# Designing a minibinder for the NET domain of bromodomain testis-specific protein

The target is the NET domain of human bromodomain testis-specific protein.

Target sequence: KSEDEDNAKPMNYDEKRQLSLNINKLPGDKLGRVVHIIQSREPSLSNSNPDEIEIDFETLKASTLRELEKYVSACLRKRPLKP

Starting binder: MSEAERRFFRRELRRVPSRDERIYHILMFGLMRMLVREEIRANGGRFTPALMERLRREFMGEIRESFREKFERDLRLLKERQSQ

Structure prediction before any mutation:
């Protein structure tokens, strides 16, 4: 159902930048989960091999980006701080 | 991105030996292109040397060594496309 997609707050540039830097910090199993989230929300990608696809982030729905943001933030909260 | 650029990226991606590292390259390539396009739009459609240097400063020390060459290549190609 698309109601949560219609209500999702669009991500501004600074939020996208932080999301990018946070994804950069994830270990491999968490990165795989990021791709899975994208594939579950993007039908055109659902049948593609996750390590061979091309993802156009500009076409992703705001709700998808917010789900990624929530997931990645939770992952990083559980990491020890780097020196 | 042109079809030739996509074919090159996919070919180079297959040379990356780890599945987890390939996934990293896919995600970071897409995210970097999104940010660069947003910056270009915010800068009146221009990809300037100052913008390029800001993006390098923001990301170069954070991204994995294996991706740095692709990041630089993508920035260079975007600059060339803007000058045409």
């Amino acid at each position: 159902k698309s109601e949560d997609e219609d209500n999702a707050k669009p991500m501004n540039y600074d939020e996208k930048r932080q999301l990018s830097l946070n994804i950069n910090k994830l270990p491999g199993d968490k990165l795989g989960r990021v791709v899975h989230i994208i594939q579950s929300r993007e039908p055109s990608l659902s049948n593609s091999n996750p390590d061979e696809i091309e993802i156009d982030f500009e076409t992703l729905k705001a709700s998808t980006l917010r789900e990624l943001e929530k997931y990645v933030s939770a992952c990083l909260r559980k990491r020890p701080l780097k020196p | 991105m042109s079809e030739a650029e996509r074919r090159f990226f996919r070919r180079e991606l297959r040379r990356v030996p780890s599945r987890d590292e390939r996934i990293y390259h896919i995600l970071m390539f897409g995210l970097m292109r999104m940010l660069v396009r947003e910056e270009i739009r915010a800068n009146g459609g221009r990809f300037t040397p100052a913008l390029m240097e800001r993006l390098r400063r923001e990301f170069m020390g954070e991204i994995r060594e294996s991706f740095r060459e692709k990041f630089e290549r993508d920035l260079r190609l975007l600059k060339e496309r803007q000058s045409q």

Every structure and binding outcome here is computed, and none is measured.

## Variant 1

Say we engineer E39N and I63L into the binder. Gain, loss, or no real change in predicted binding?

Prediction: Gain. On binder helix 2, N39 hydrogen-bonds to target Y13 just as glutamate does, while loop residue 63 still only grazes target N24. These contacts do not explain the gain. This variant becomes the template, the best design so far, on which further replacements are made.

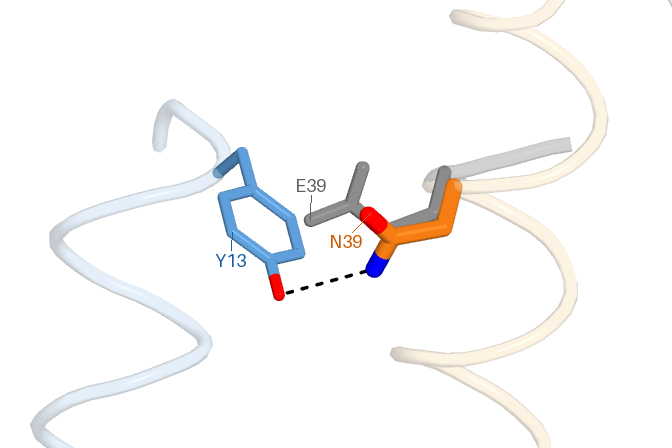
E39N beside target Y13, with the old side chain gray, the new one orange and the target residue blue. The close-ups each come from a single predicted structure, whose polar contacts are dashed; the text goes by what most predictions agree on, which may be fewer bonds.

## Variant 2

After R11E and K70M, does predicted binding go down?

Prediction: No, it goes up slightly. Neither position, on binder helices 1 and 4, steadily contacts the target before or after, so the cause is unclear. Both replacements join the template.

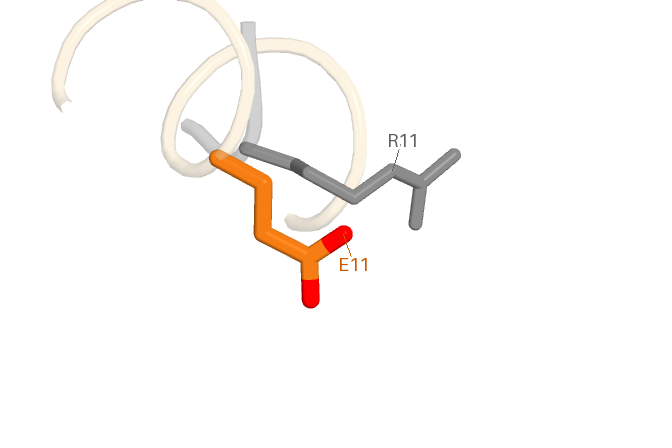
R11E, with no target residue near enough to draw.

## Variant 3

What are M32Y, A50E and K79R likely to do to binding?

Prediction: Likely diminish it. On binder helix 2, M32 brushes target S20, whereas Y32 finds no steady partner. Positions 50 and 79 stay off the interface, leaving no clear culprit. The template stands.

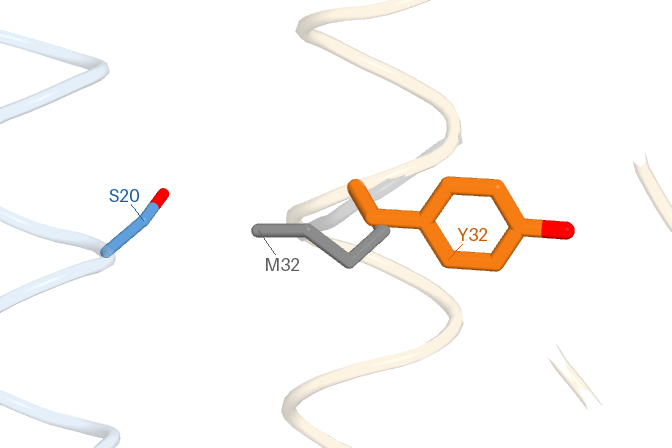
M32Y near target S20.

## Variant 4

With P17D, M32Y and D74F, is the binder expected to hold on as well as before?

Prediction: Yes, and slightly better. This time binder Y32 rests against target S20, while positions 17 and 74 make no steady contact. The ring may add useful packing, but M32Y also appears in the weaker variant 3, so its companions seem to matter. All three replacements enter the template.

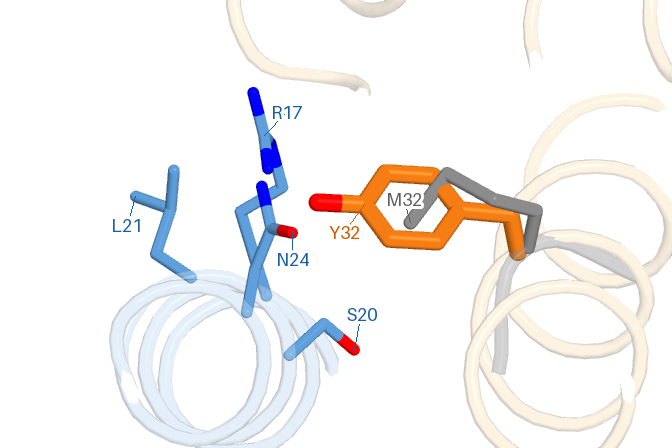
M32Y with target R17, S20, L21 and N24.

## Variant 5

Which tag fits R19Y with Y32W: better, worse or tie?

Prediction: Worse. On binder helix 2, Y19 still touches target D51 but lacks the charge for arginine's salt bridge. The larger W32 reaches target L21 as well as S20. Either replacement could be responsible, and neither is kept.

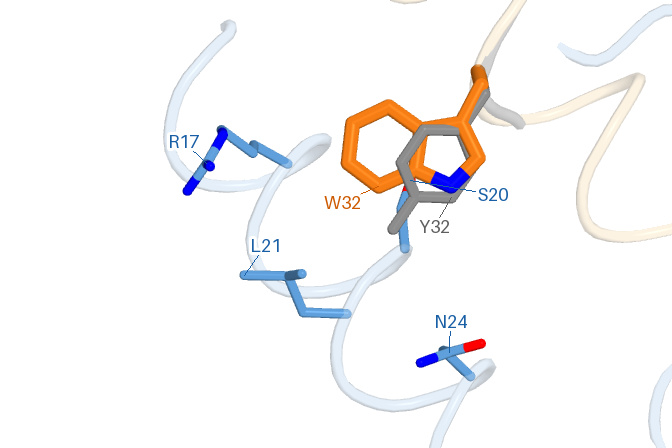
Y32W with target R17, S20, L21 and N24.

## Variant 6

Say we introduce Y32L and N39E. Gain, loss, or no real change in modelled binding?

Prediction: No real change. Binder L32 only skims target R17 and S20, while E39 preserves the hydrogen bond to target Y13. Tyrosine's closer contact with target S20 appears dispensable. The template is unchanged.

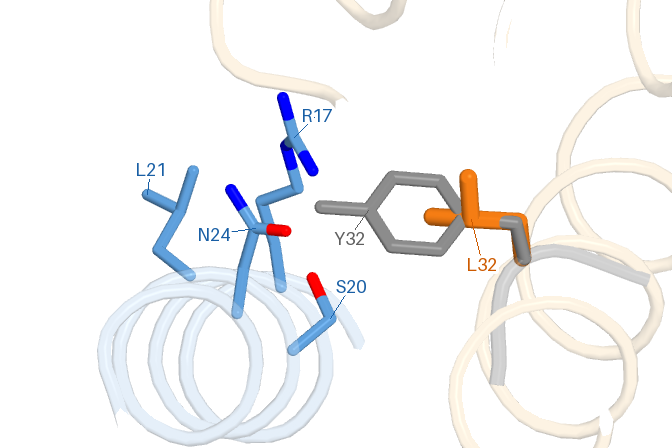
Y32L with target R17, S20, L21 and N24.

## Variant 7

After L13R, R22H and R37H, does predicted binding fall?

Prediction: No, it stays level. On binder helix 1, R13 exchanges leucine's faint contacts for hydrogen bonds to the target backbone at E52 and I53 and a salt bridge to target E54. The mostly neutral histidines on helix 2 give up salt bridges to target D51 and E58. Gains and losses may cancel, and the template stays.

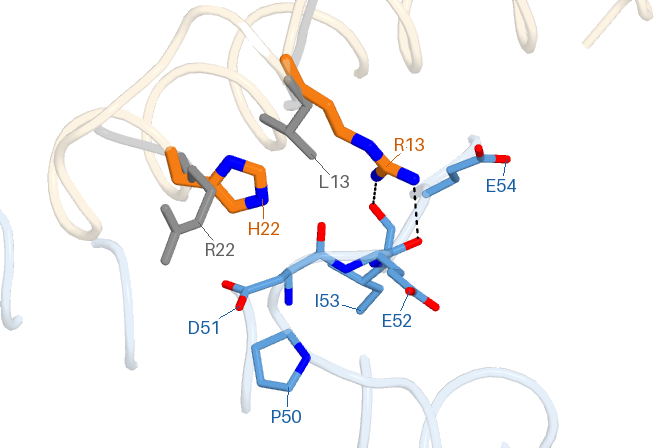
L13R and R22H beside target residues P50 to E54.

## Variant 8

What are R6I and L35Y likely to do to binding?

Prediction: Likely diminish it greatly. On binder helix 1, I6 loses the salt bridge to target E54. On helix 2, L35 lies against target Y13, K16 and R17, whereas Y35 keeps only Y13, adding a hydrogen bond. Leucine may better fit the nonpolar stems of the lysine and arginine, though its effect is not isolated. Neither replacement is kept.

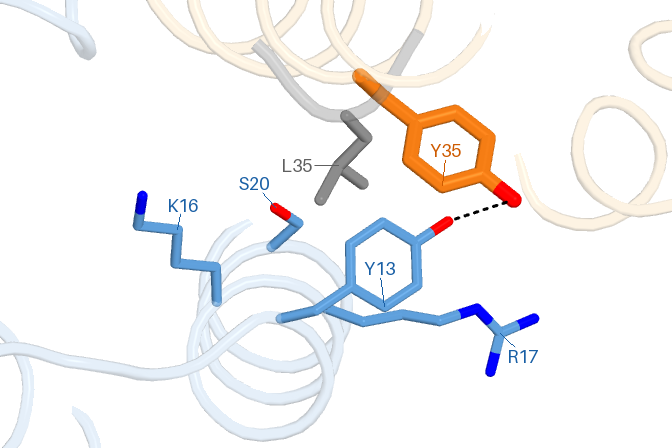
L35Y with target Y13, K16, R17 and S20.

## Variant 9

With L31Y and L35Q, is the binder expected to hold on as well as the template?

Prediction: No, it holds on far less well. Midway along binder helix 2, Y31 keeps target S20 and F57 but trades hydrophobic I23 for K16 and R17. Binder Q35 hydrogen-bonds to target Y13 and loses K16 and R17. Again, a polar bond seems a poor substitute for leucine's packing. The template stands.

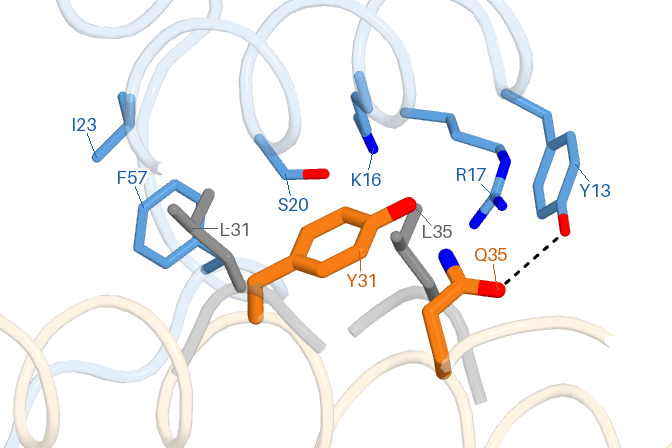
L31Y and L35Q with target Y13, K16, R17, S20, I23 and F57.

## Variant 10

How should R22H with L31T be tagged: better, worse or tie?

Prediction: Tie. Binder H22 loses the salt bridge to target D51. Binder T31 lets go of target I23 but keeps S20 and F57, suggesting that a smaller side chain suffices here. The template is retained.

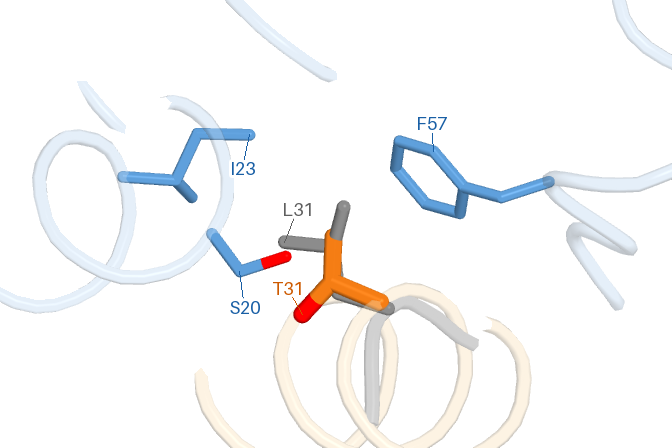
L31T with target S20, I23 and F57.

## Variant 11

Say we make N39D, F47L and M52K. Gain, loss, or no real change in predicted binding?

Prediction: No real change. Like asparagine, binder D39 can accept a hydrogen bond from target Y13, and that contact persists. Binder positions 47, in a loop, and 52, on helix 3, remain without steady target contacts. Nothing is carried forward.

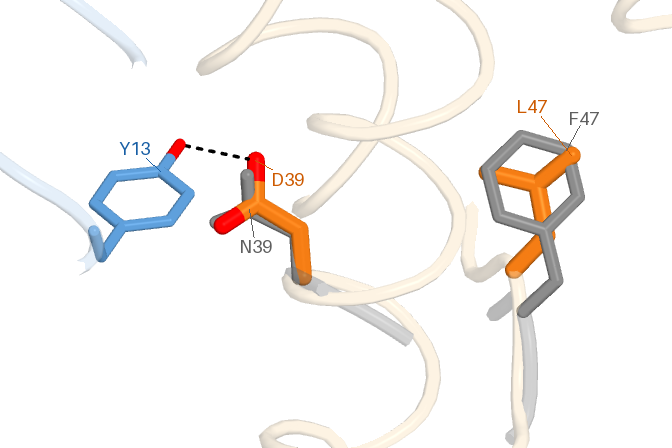
N39D and F47L, with target Y13.

## Variant 12

After R10Y and N39M, does computed binding go down?

Prediction: No, it stays level. On binder helix 1, Y10 trades a salt bridge to target E54 for glancing contacts along that loop. Binder M39 still leans on target Y13, without the hydrogen bond. Neither polar link looks essential, and the template stays.

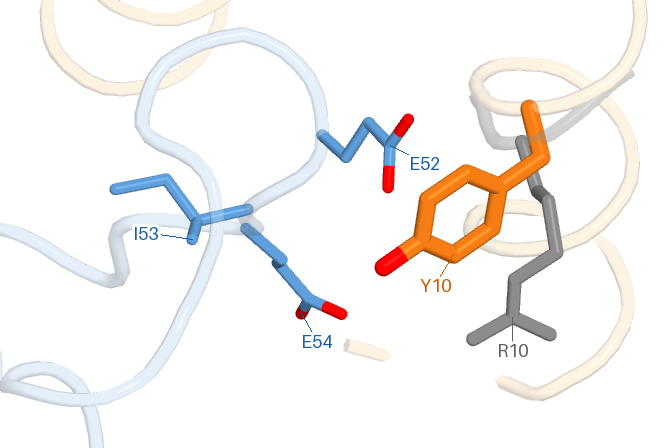
R10Y beside target E52, I53 and E54.

## Variant 13

What are I23E and E62D likely to do to binding?

Prediction: Likely diminish it. On binder helix 2, I23 nestles against target L31, G32 and D51, whereas E23 makes only faint contacts. On helix 3, D62 keeps glutamate's links to target R17, L21 and N24. The likelier cause is therefore a negative charge on a nonpolar patch beside acidic target D51. Both replacements are dropped.

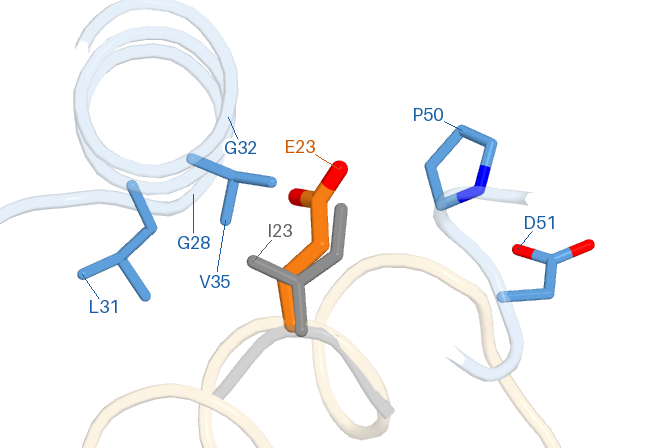
I23E with target G28, L31, G32, V35, P50 and D51.

## Variant 14

With R7A and Y32A, is the binder expected to keep its grip?

Prediction: No, it holds on slightly less well. Binder position 7 has no steady target contact either way, while A32 no longer reaches target S20. That lost packing may account for the small decline. The template stands.

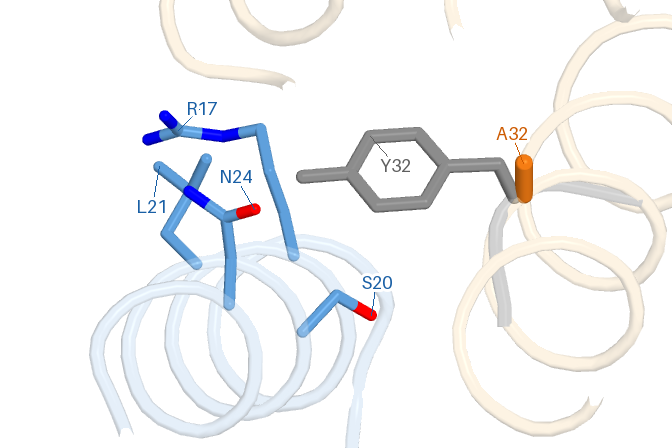
Y32A with target R17, S20, L21 and N24.

## Variant 15

Which tag suits Y24A, G30F and L35Q together: better, worse or tie?

Prediction: Worse, by a wide margin. All three sit on binder helix 2. A24 loses tyrosine's hydrogen bond to target N24 and most contact with target L31. Binder Q35 keeps target R17 but loses Y13 and K16. Binder F30 covers target E54, I55 and F57 far more than glycine does, yet this does not rescue the variant. The blame cannot be divided, and no replacement is kept.

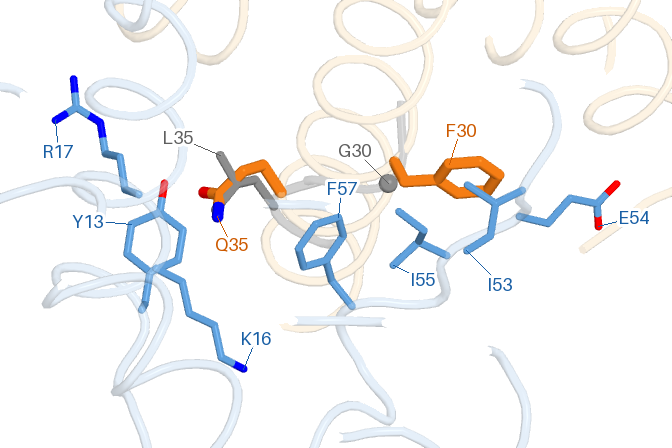
L35Q and G30F with target Y13, K16, R17, E54, I55 and F57.

## Variant 16

Say we build in I26V and E62V. Gain, loss, or no real change in predicted binding?

Prediction: No real change. On binder helix 2, the shorter V26 loses target E52 but retains D51, I53 and I55. Binder V62 gives up the salt bridge to target R17, keeping its contact with L21 and the backbone hydrogen bond to N24. The remaining contacts appear sufficient, and the template stays.

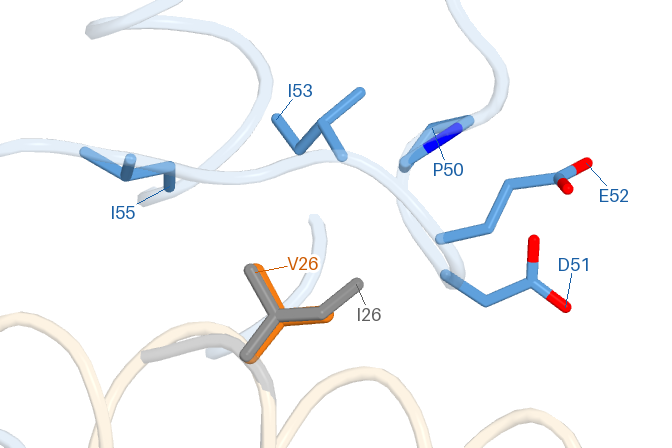
I26V with target P50, D51, E52, I53 and I55.

## The final design

The best design overall is variant 4, carrying R11E, P17D, M32Y, E39N, I63L, K70M and D74F. It is predicted to bind far better than the starting binder, and its interface is modelled with confidence. Most of these replacements make little or no target contact, so direct contacts explain little of the improvement.

Final sequence: MSEAERRFFREELRRVDSRDERIYHILMFGLYRMLVRENIRANGGRFTPALMERLRREFMGELRESFREMFERFLRLLKERQSQ

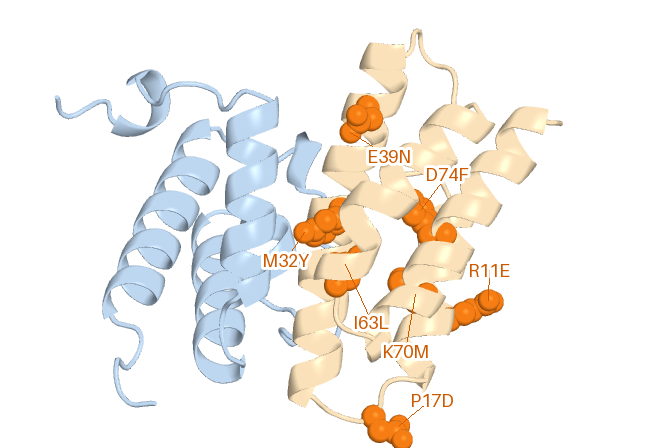
The final complex, with the target pale blue, the binder pale orange and side chains that differ from the start as orange spheres.

## What does this target want from a binder?

The predictions favor a largely hydrophobic face on binder helix 2. Binder I23, I26, L27 and L31 cover target I23, L31, V34, V35, I53, I55 and F57, while binder Y24 hydrogen-bonds to target N24. Leucine looks especially valuable at binder position 35, against target Y13, K16 and R17: every large loss includes its replacement, though always alongside other changes. Smaller side chains appear tolerated at binder positions 26 and 31, tyrosine or leucine serves at 32, and 39 accepts varied chemistry.

Around that face, the models favor complementary charges. Binder arginines 6, 10, 19, 22, 33, 37 and 41 meet target D51, E54, D56 and E58, while binder E38, E58 and E62 meet target K16 and R17. Several of these salt bridges can be lost at little predicted cost.

The predictions argue against tyrosine or glutamine at binder position 35 and a negative charge at 23. They also suggest caution with R6I, Y24A, G30F and L31Y, each seen only in a far weaker variant that also replaces binder L35.